User: An aspartate on one helix of the glycerol operon regulatory protein from Actinomycetes sits amid the arginines and hydrophobic side chains of a 65-residue minibinder. How does the binder meet this target?

Target: MAGNSTAAGRSVTARALDLLGAFDAAHPQATLTELARRSGLPPATVHRLAGDLVAWGALDRDDDGRYRIGLRLWRTGLLAPVSDRLRETALPFMQDLYEATRENIHLAVLDGDRALYVEKLSGHRSVPVLSRVGAHLPLHATGVGKALLAWADEDFRRAYCDGPLSRQTRHTITERGRLLRELRTAVERGYASTSEEMSLGSCSVAVPVSTGSGPPAAALGIVVRTVRADLSRLVPALRTGAEGLGRRLAATED

Starting binder: MSEEDRREFERIKRRLERRVERMWEAYRRVSDDPEADKEIYLRFLEAVTALLRVRFEERERERRR

Backbone model:
């Protein structure tokens, strides 16, 4: 009894793709029941579609019956060119920052109303963070997110701040006026920062990566433990790196 | 940039790399004292900033070639 409750006009293919959308950085695995809940599809439908996705290699099912993204889908996704140039161009700058600072170095782009993390360098000794490559995190609660938001077009920034501002910790800015002031301050001083706003125990600074006029192509950030001192001392180096990266990206766009 | 200039630049870079390592090790040894941690961490950040400036200048010179 598959598919007796379908979204109006959605194909089998569209529903299978919706099932893949049930996975994210916070939920990299799922049981059949969790997939049904996350996708909004009936369990019988999910069972059949997940089976097809496993057969193709888009999903993998372990001995405990949990599903995760499969190796064939991973390999196929690596062919996407969208972030290859950005990541390849940025990596030397990020490596310099990581080797010198020993801290988490993040590179993110704007994707809809989220920060999409396209590269991260960290070690065992770095402060634990929720970000990973491919993660979507809130713009208002992350350093790179605030940098993307603060230097975005005014209409976009206003629309974001008018919408719901999810609370991640007791320190997250969730009020429109406070967020707008924070973003204005970021532009005035040339960098964005967070203090325990995405997770307790961590702070960050971030700067935009600009290739010309208009919104930034990316944001580059450093995340450290809260107990470490004034992060603003890292900002000149971070901005120099971001400026160099921006010039390299602008050259390759031609 | 002449070969002599390139060698001098590399010597400066390696000296700054060693300074960053020394200050990192000093920072690791005093993690229990908040005031000492702050002073040593700031000196570490000074070394980091100097090294990064040299590293990014090197990359800019490579871009212009």
């Amino acid at each position: 009894m598959a598919g007796n409750s379908t979204a109006a006009g959605r194909s089998v293919t569209a529903r299978a793709l919706d099932l893949l959308g049930a996975f994210d950085a916070a939920h990299p695995q799922a049981t059949l029941t969790e997939l049904a809940r996350r996708s909004g599809l009936p369990p019988a439908t999910v069972h059949r579609l997940a089976g097809d996705l496993v057969a193709w290699g888009a999903l993998d099912r372990d001995d405990d019956g949990r599903y995760r993204i499969g190796l064939r889908l991973w390999r196929t996704g690596l062919l996407a060119p969208v972030s290859d140039r950005l990541r390849e161009t940025a990596l030397p700058f990020m490596q310099d920052l990581y080797e010198a600072t020993r801290e988490n170095i993040h590179l993110a782009v704007l994707d809809g109303d989220r920060a999409l993390y396209v590269e991260k360098l960290s070690g065992h000794r770095s402060v634990p963070v929720l970000s990973r490559v491919g993660a979507h995190l809130p713009l208002h609660a992350t350093g790179v997110g605030k940098a993307l938001l603060a230097w975005a077009d005014e209409d976009f920034r206003r629309a974001y701040c008018d919408g719901p501002l999810s609370r991640q910790t007791r320190h997250t800015i969730t009020e429109r006026g406070r967020l707008l002031r924070e973003l204005r301050t970021a532009v005035e001083r040339g960098y964005a920062s967070t203090s325990e706003e995405m997770s307790l125990g961590s702070c960050s600074v971030a700067v935009p990566v600009s290739t010309g006029s208009g919104p930034p192509a990316a944001a580059l950030g450093i995340v450290v433990r809260t107990v470490r001192a004034d992060l603003s001392r890292l900002v000149p180096a971070l901005r120099t790196g971001a400026e160099g990266l921006g010039r390299r990206l602008a050259a390759t766009e031609d | 940039m002449s070969e002599e200039d390139r060698r001098e630049f590399e010597r400066i870079k390696r000296r700054l790399e060693r300074r960053v390592e020394r200050m990192w090790e000093a920072y690791r040894r005093v993690s229990d004292d908040p005031e000492a941690d702050k002073e040593i961490y700031l000196r570490f950040l000074e070394a980091v900033t100097a090294l990064l400036r040299v590293r990014f200048e090197e990359r800019e010179r490579e871009r212009r070639r």

Model: All structures here are models, and every effect on binding is an estimate that no experiment has tested. That aspartate, target Asp96, forms salt bridges with Arg55 and Arg59 on the binder's second helix. Binder Leu52 and Phe56 lie against a largely nonpolar patch around target Leu97, while binder Leu42 reaches target Arg233. Throughout, residues numbered up to 65 are the binder's, and higher numbers are the target's.

User: What does Leu42Asp+Leu52Ile do?

Model: Leu42 rests on Arg233, and Leu52 on Asp96, Leu97, Ala100 and Ala237. Computed binding goes down sharply, so the start remains the running best. The variant has no reliable placement on the target, and this pair alone cannot show which edit is responsible.

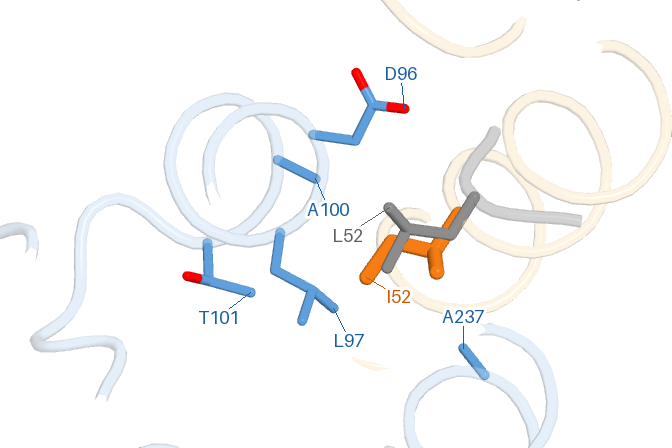
Leu52Ile near Asp96, Leu97, Ala100 and Ala237, with the old side chain gray, the new one orange and target residues blue. Here and below, any dashes link polar atoms that lie close in one sampled model; the discussion ignores those that don't recur across predictions.

User: And Leu52Ile alone?

Model: This replaces the same central leucine but keeps Leu42. Again computed binding goes far down, with no dependable pose. Isoleucine branches next to the backbone, so it probably fits poorly where leucine reaches between the target's helices.

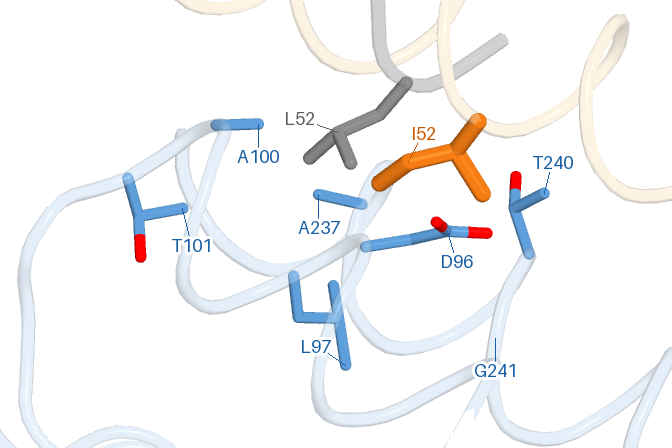
Leu52Ile among target Asp96, Leu97, Ala100 and Ala237.

User: What about Leu51Phe?

Model: Leu51 only grazes Ala100. Computed binding goes up substantially, making this the running best. Phe51 lies against Ala100, and its larger ring probably covers the alanine's methyl group better. Elsewhere, Tyr41 gains a hydrogen bond to Glu103 and Thr49 meets Ala237, while some contacts disappear, including the salt bridge from Arg55 to Glu99.

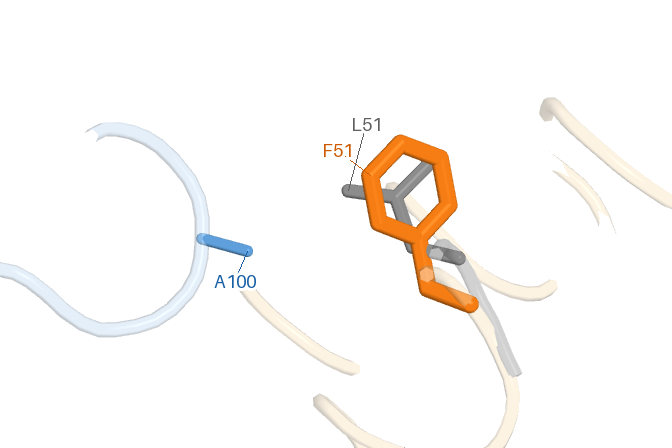
Leu51Phe beside target Ala100.

User: How does Lys13Ile fare?

Model: Lys13, on the first helix, has no lasting contact with the target. Computed binding goes down steeply, and the edit is dropped. Ile13 makes no stable contact either, but the binder sits differently. The effect may be indirect; local contacts do not explain it.

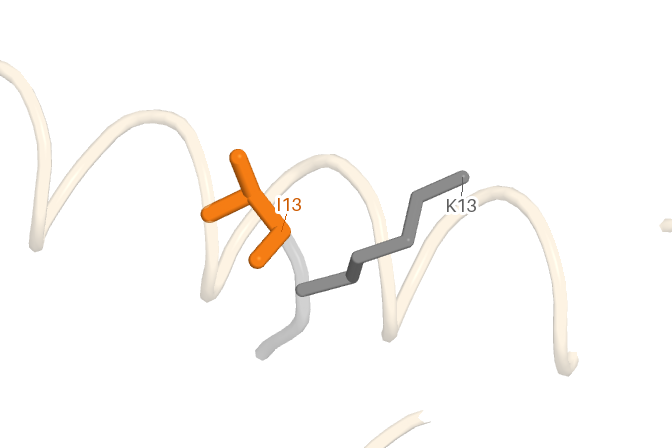
Lys13Ile, with the old binder overlaid on the new pose.

User: What happens with Ile12Glu+Leu42Asn?

Model: Ile12 lies outside the interface on the first helix, and Leu42 touches Ala229 and Arg233. Computed binding goes up, and both edits join the running best. Asn42 stays against Arg233 and hydrogen-bonds to the backbone of Asp230, while Thr49 gains Pro236. A small amide plausibly suits this target loop, though Glu12, still outside the interface, may also contribute.

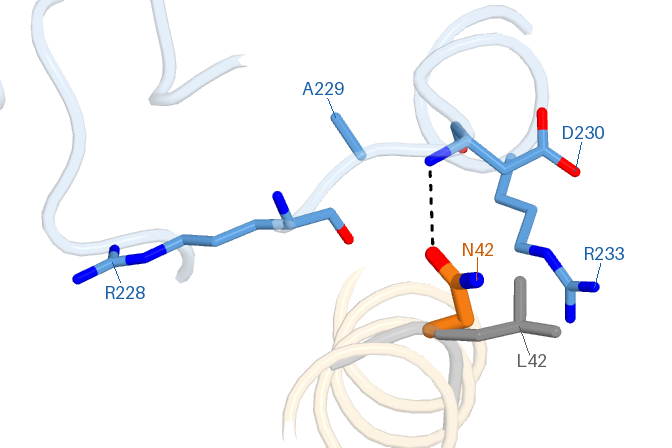
Leu42Asn near target Ala229, Asp230 and Arg233.

User: And Thr49Asp?

Model: Thr49 hydrogen-bonds to the backbone of Arg233 and touches Pro236 and Ala237. Computed binding holds about level, so threonine stays. Asp49 contacts those residues plus Leu234, with a hydrogen bond to the backbone of Ala237 instead. One short polar side chain apparently substitutes for another.

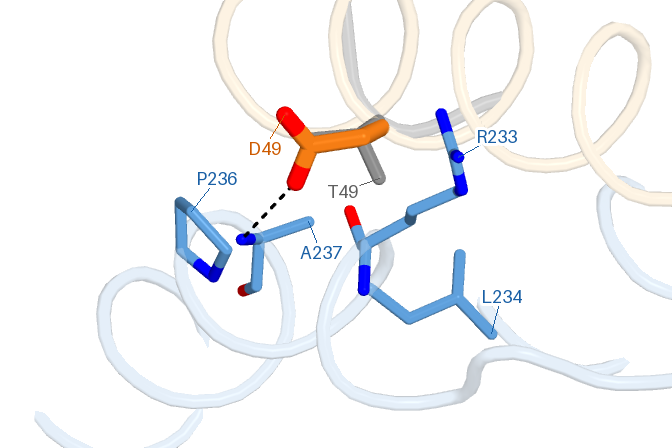
Thr49Asp with target Arg233, Leu234, Pro236 and Ala237.

User: What does Lys38Glu+Glu62Gln change?

Model: At opposite ends of the second helix, Lys38 brushes Val227 and Arg228, and Glu62 brushes Arg248. There is little change in computed binding, and neither edit is kept. Glu38 settles against Arg228 and Ala229, nearby binder residues add contacts, and Gln62 loses touch with the target. An acid beside an arginine looks favorable, so the contacts leave the flat result unexplained.

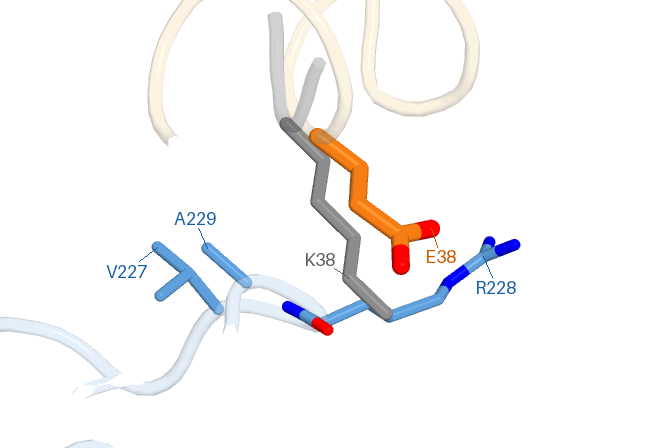
Lys38Glu beside target Val227, Arg228 and Ala229.

User: How about Glu46Tyr+Thr49Ile?

Model: Glu46 forms a salt bridge with Arg233, whose backbone Thr49 hydrogen-bonds. Computed binding goes down heavily, and the running best stands. Tyr46 offers Arg233 a hydrogen bond but no opposite charge, Ile49 merely leans on it, and Asn42 loses Asp230 and Arg233. Disruption of this polar network is the likely cause, though the two edits cannot be separated.

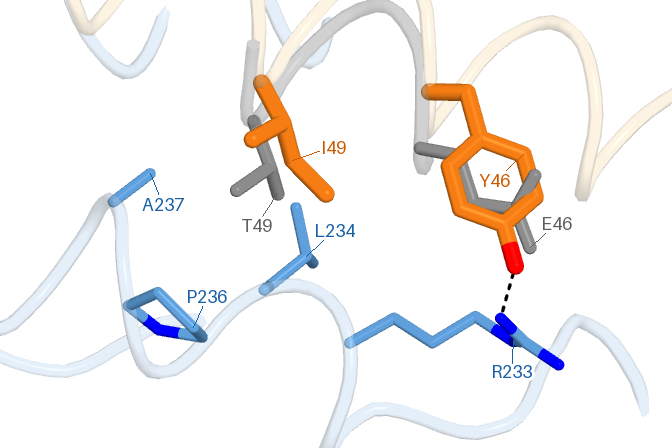
Glu46Tyr+Thr49Ile near target Arg233, Pro236 and Ala237.

User: What follows from Arg55Tyr?

Model: Arg55 lies along Asp96 and pairs with its charge. Computed binding goes down by a wide margin, so arginine stays. No trustworthy pose emerges, perhaps because a neutral, rigid ring cannot replace that salt bridge.

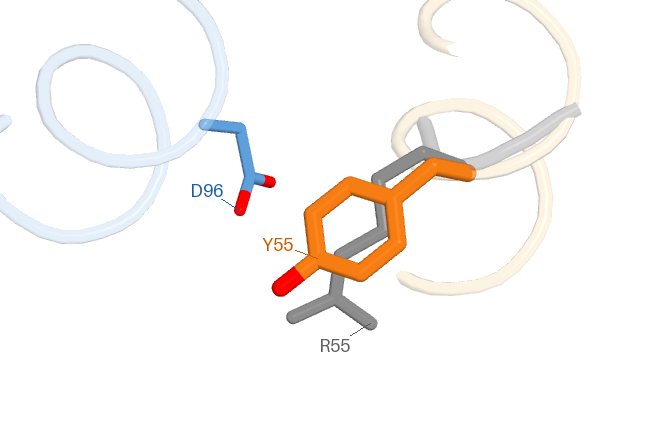
Arg55Tyr beside target Asp96, with the variant overlaid on the earlier pose.

User: And Glu46Asp+Arg53Met?

Model: Glu46 pairs with Arg233, while Arg53 has no regular partner on the target. This variant sends computed binding up and becomes the running best. Asp46 preserves the salt bridge, Met53 lies across Pro236 and Thr240, and Phe56 gains Ala237. Methionine probably extends the nonpolar interface, but the shorter acid may help too.

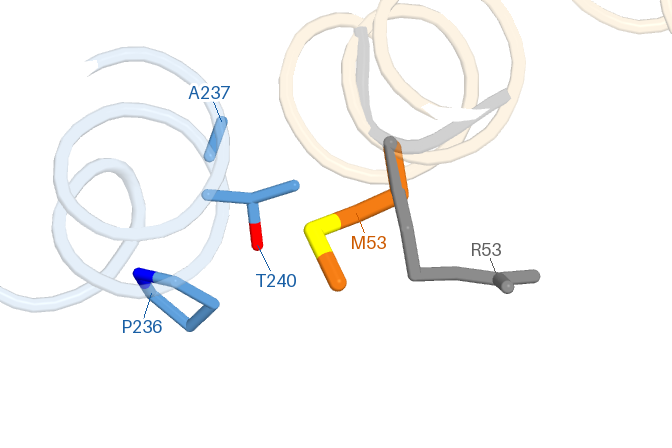
Arg53Met with target Pro236, Ala237 and Thr240.

User: What about Phe44His+Thr49Tyr?

Model: Phe44 rests on Thr101, and Thr49 meets Pro236, Ala237 and the backbone of Arg233. Computed binding goes down, and neither edit carries forward. His44 only skims Ala100 and Thr101. Tyr49 keeps Pro236 and Ala237 but lacks the hydrogen bond, and Asp46, Met53 and Phe56 lose some packing. Either the more polar ring at 44 or the bulk at 49 could be responsible.

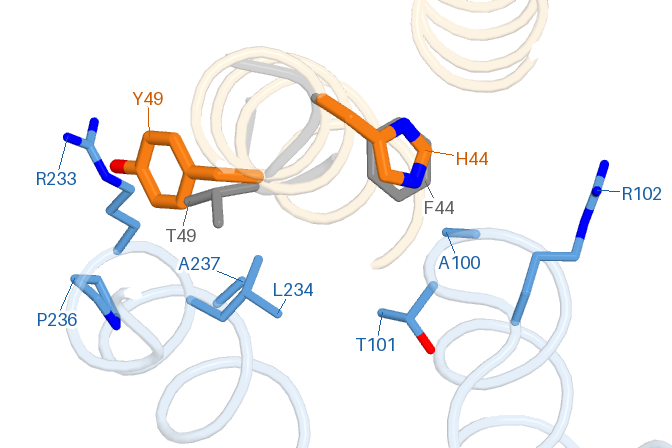
Phe44His+Thr49Tyr near target Thr101, Arg233, Pro236 and Ala237.

User: How does Val48Ala do?

Model: Val48 touches Ala100 and Leu234. Computed binding is essentially unchanged, and valine remains. Ala48 keeps only Ala100, and Thr49 and Phe56 shed some packing, while binder Tyr27 gains a hydrogen bond to Arg228. These shifts may offset each other.

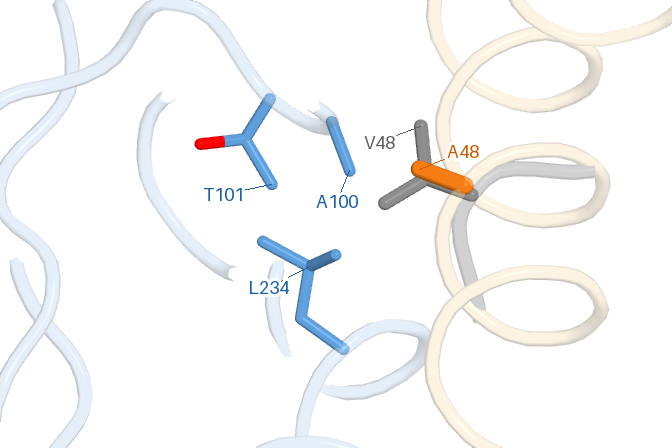
Val48Ala with target Ala100, Thr101 and Leu234.

User: And Ser31Lys?

Model: Ser31 sits in the loop between the binder's helices, without a stable target contact. Computed binding stays about where it is, as does the running best. Lys31 finds no partner either, which probably explains the indifference.

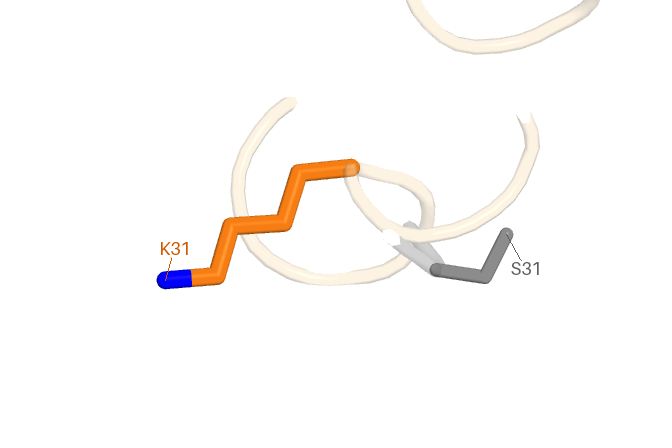
Ser31Lys, with the old binder superimposed on the new pose.

User: What does Lys13Ile+Phe44His do?

Model: Lys13 is off the interface, and Phe44 lies on Thr101. With this pair, computed binding goes down, so it is set aside. Ile13 remains off the interface, and His44 hardly reaches Ala100 and Thr101. Both variants containing His44 lose ground, suggesting that phenylalanine packs better, but Lys13Ile is harmful alone in an earlier design and could account for this loss.

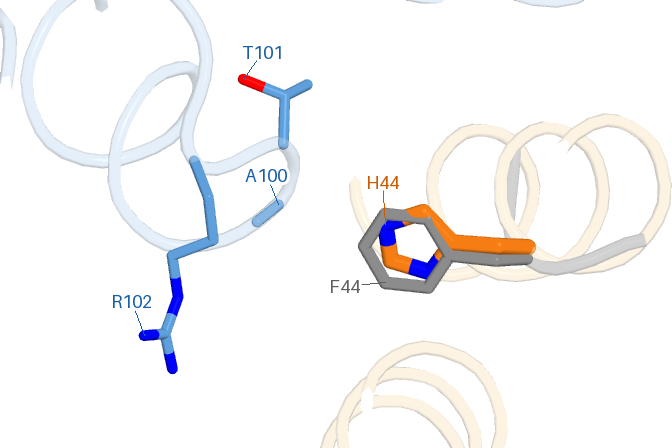
Phe44His beside target Ala100, Thr101 and Arg102.

User: How about Leu45Met?

Model: Leu45 sits against Arg233 and Leu234. Computed binding scarcely moves, and leucine is retained. Met45 additionally reaches Asp230 and Leu231, while Phe56 loses Ala237. Either hydrophobic side chain seems to fill this space adequately.

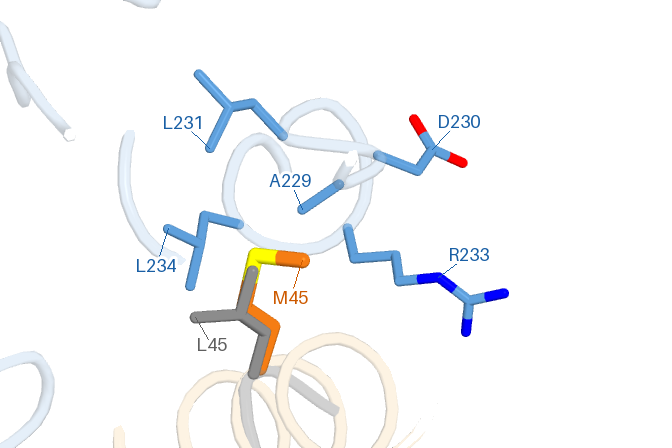
Leu45Met among target Asp230, Leu231, Arg233 and Leu234.

User: What happens with Thr49Tyr+Phe51Leu?

Model: Thr49 hydrogen-bonds to the backbone of Arg233, and Phe51 covers Ala100. Computed binding goes down, leaving the running best in place. Tyr49 touches Pro236 and Ala237 without that bond, Leu51 barely reaches Ala100, and Asp46 and Met53 lose packing. Salt bridges from Glu21 to Arg102 and Arg55 to Glu99 evidently fail to compensate. Undoing Leu51Phe probably contributes, while tyrosine's share is uncertain.

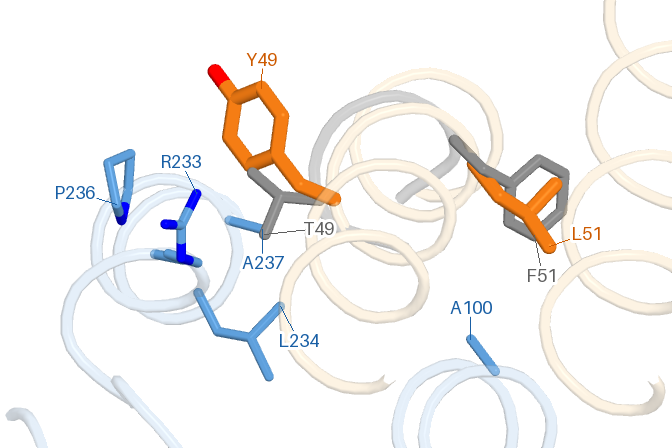
Thr49Tyr+Phe51Leu near target Ala100, Arg233, Pro236 and Ala237.

User: And Glu62Gln by itself?

Model: Glu62 makes only glancing contact with Arg248. Computed binding is much the same, and the edit is not adopted. Gln62 has no persistent contact, and Phe56 loses Ala237. The charge at this edge appears to matter little.

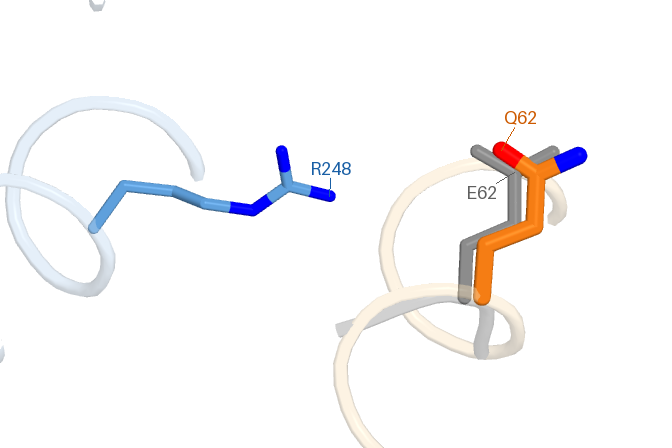
Glu62Gln beside target Arg248.

User: What about Asp32Gly+Arg43Glu?

Model: Neither Asp32 in the loop nor Arg43 on the second helix steadily engages the target. Computed binding remains roughly level, so both stay. The replacements find no partners, and Phe56 again loses Ala237, a contact that seems dispensable.

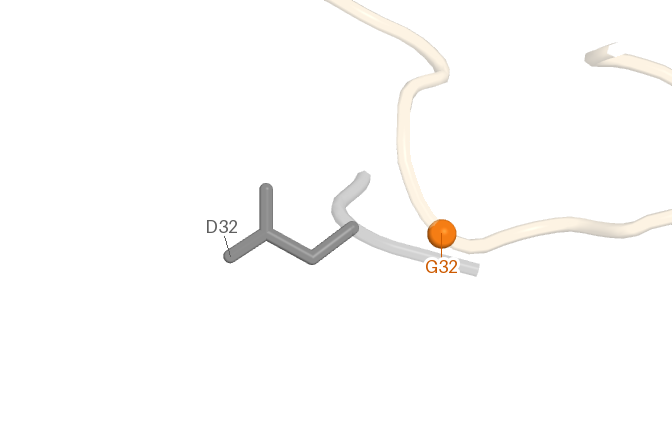
Asp32Gly, with no target residue near enough to draw.

User: Which design is best overall?

Model: It is the start with Ile12Glu+Leu42Asn+Glu46Asp+Leu51Phe+Arg53Met. Its computed binding is far above that of the start, and its interface is predicted with confidence.

Final binder: MSEEDRREFEREKRRLERRVERMWEAYRRVSDDPEADKEIYNRFLDAVTAFLMVRFEERERERRR

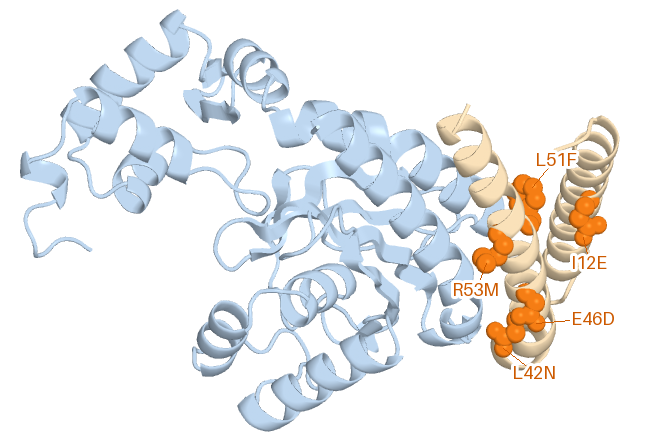
The final complex, with the target pale blue, the binder pale orange and side chains that differ from the start as orange spheres.

User: What does this target want from a binder?

Model: The predictions favor a helix with a hydrophobic middle: Leu52 and Phe56 against the patch around target Leu97 and Ala237, and an aromatic ring at 51 over Ala100, the one gain traced to a single edit. Phe44 on Thr101 and Met53 on Pro236 and Thr240 extend that surface, though their support comes from paired edits. Position 45 accepts leucine or methionine, and 48 valine or alanine.

Around this core, the favored design pairs Arg55 with target Asp96 and surrounds target Arg233 with an amide at 42, an acid at 46 and a short hydrogen-bonding side chain at 49. Arg59 also pairs with Asp96, but like Phe56 it is never varied.

The predictions argue against isoleucine at 52 or 13 and tyrosine at 55, and less certainly against histidine at 44, tyrosine at 46, and isoleucine or tyrosine at 49. Extra contacts at the rim do not by themselves raise computed binding.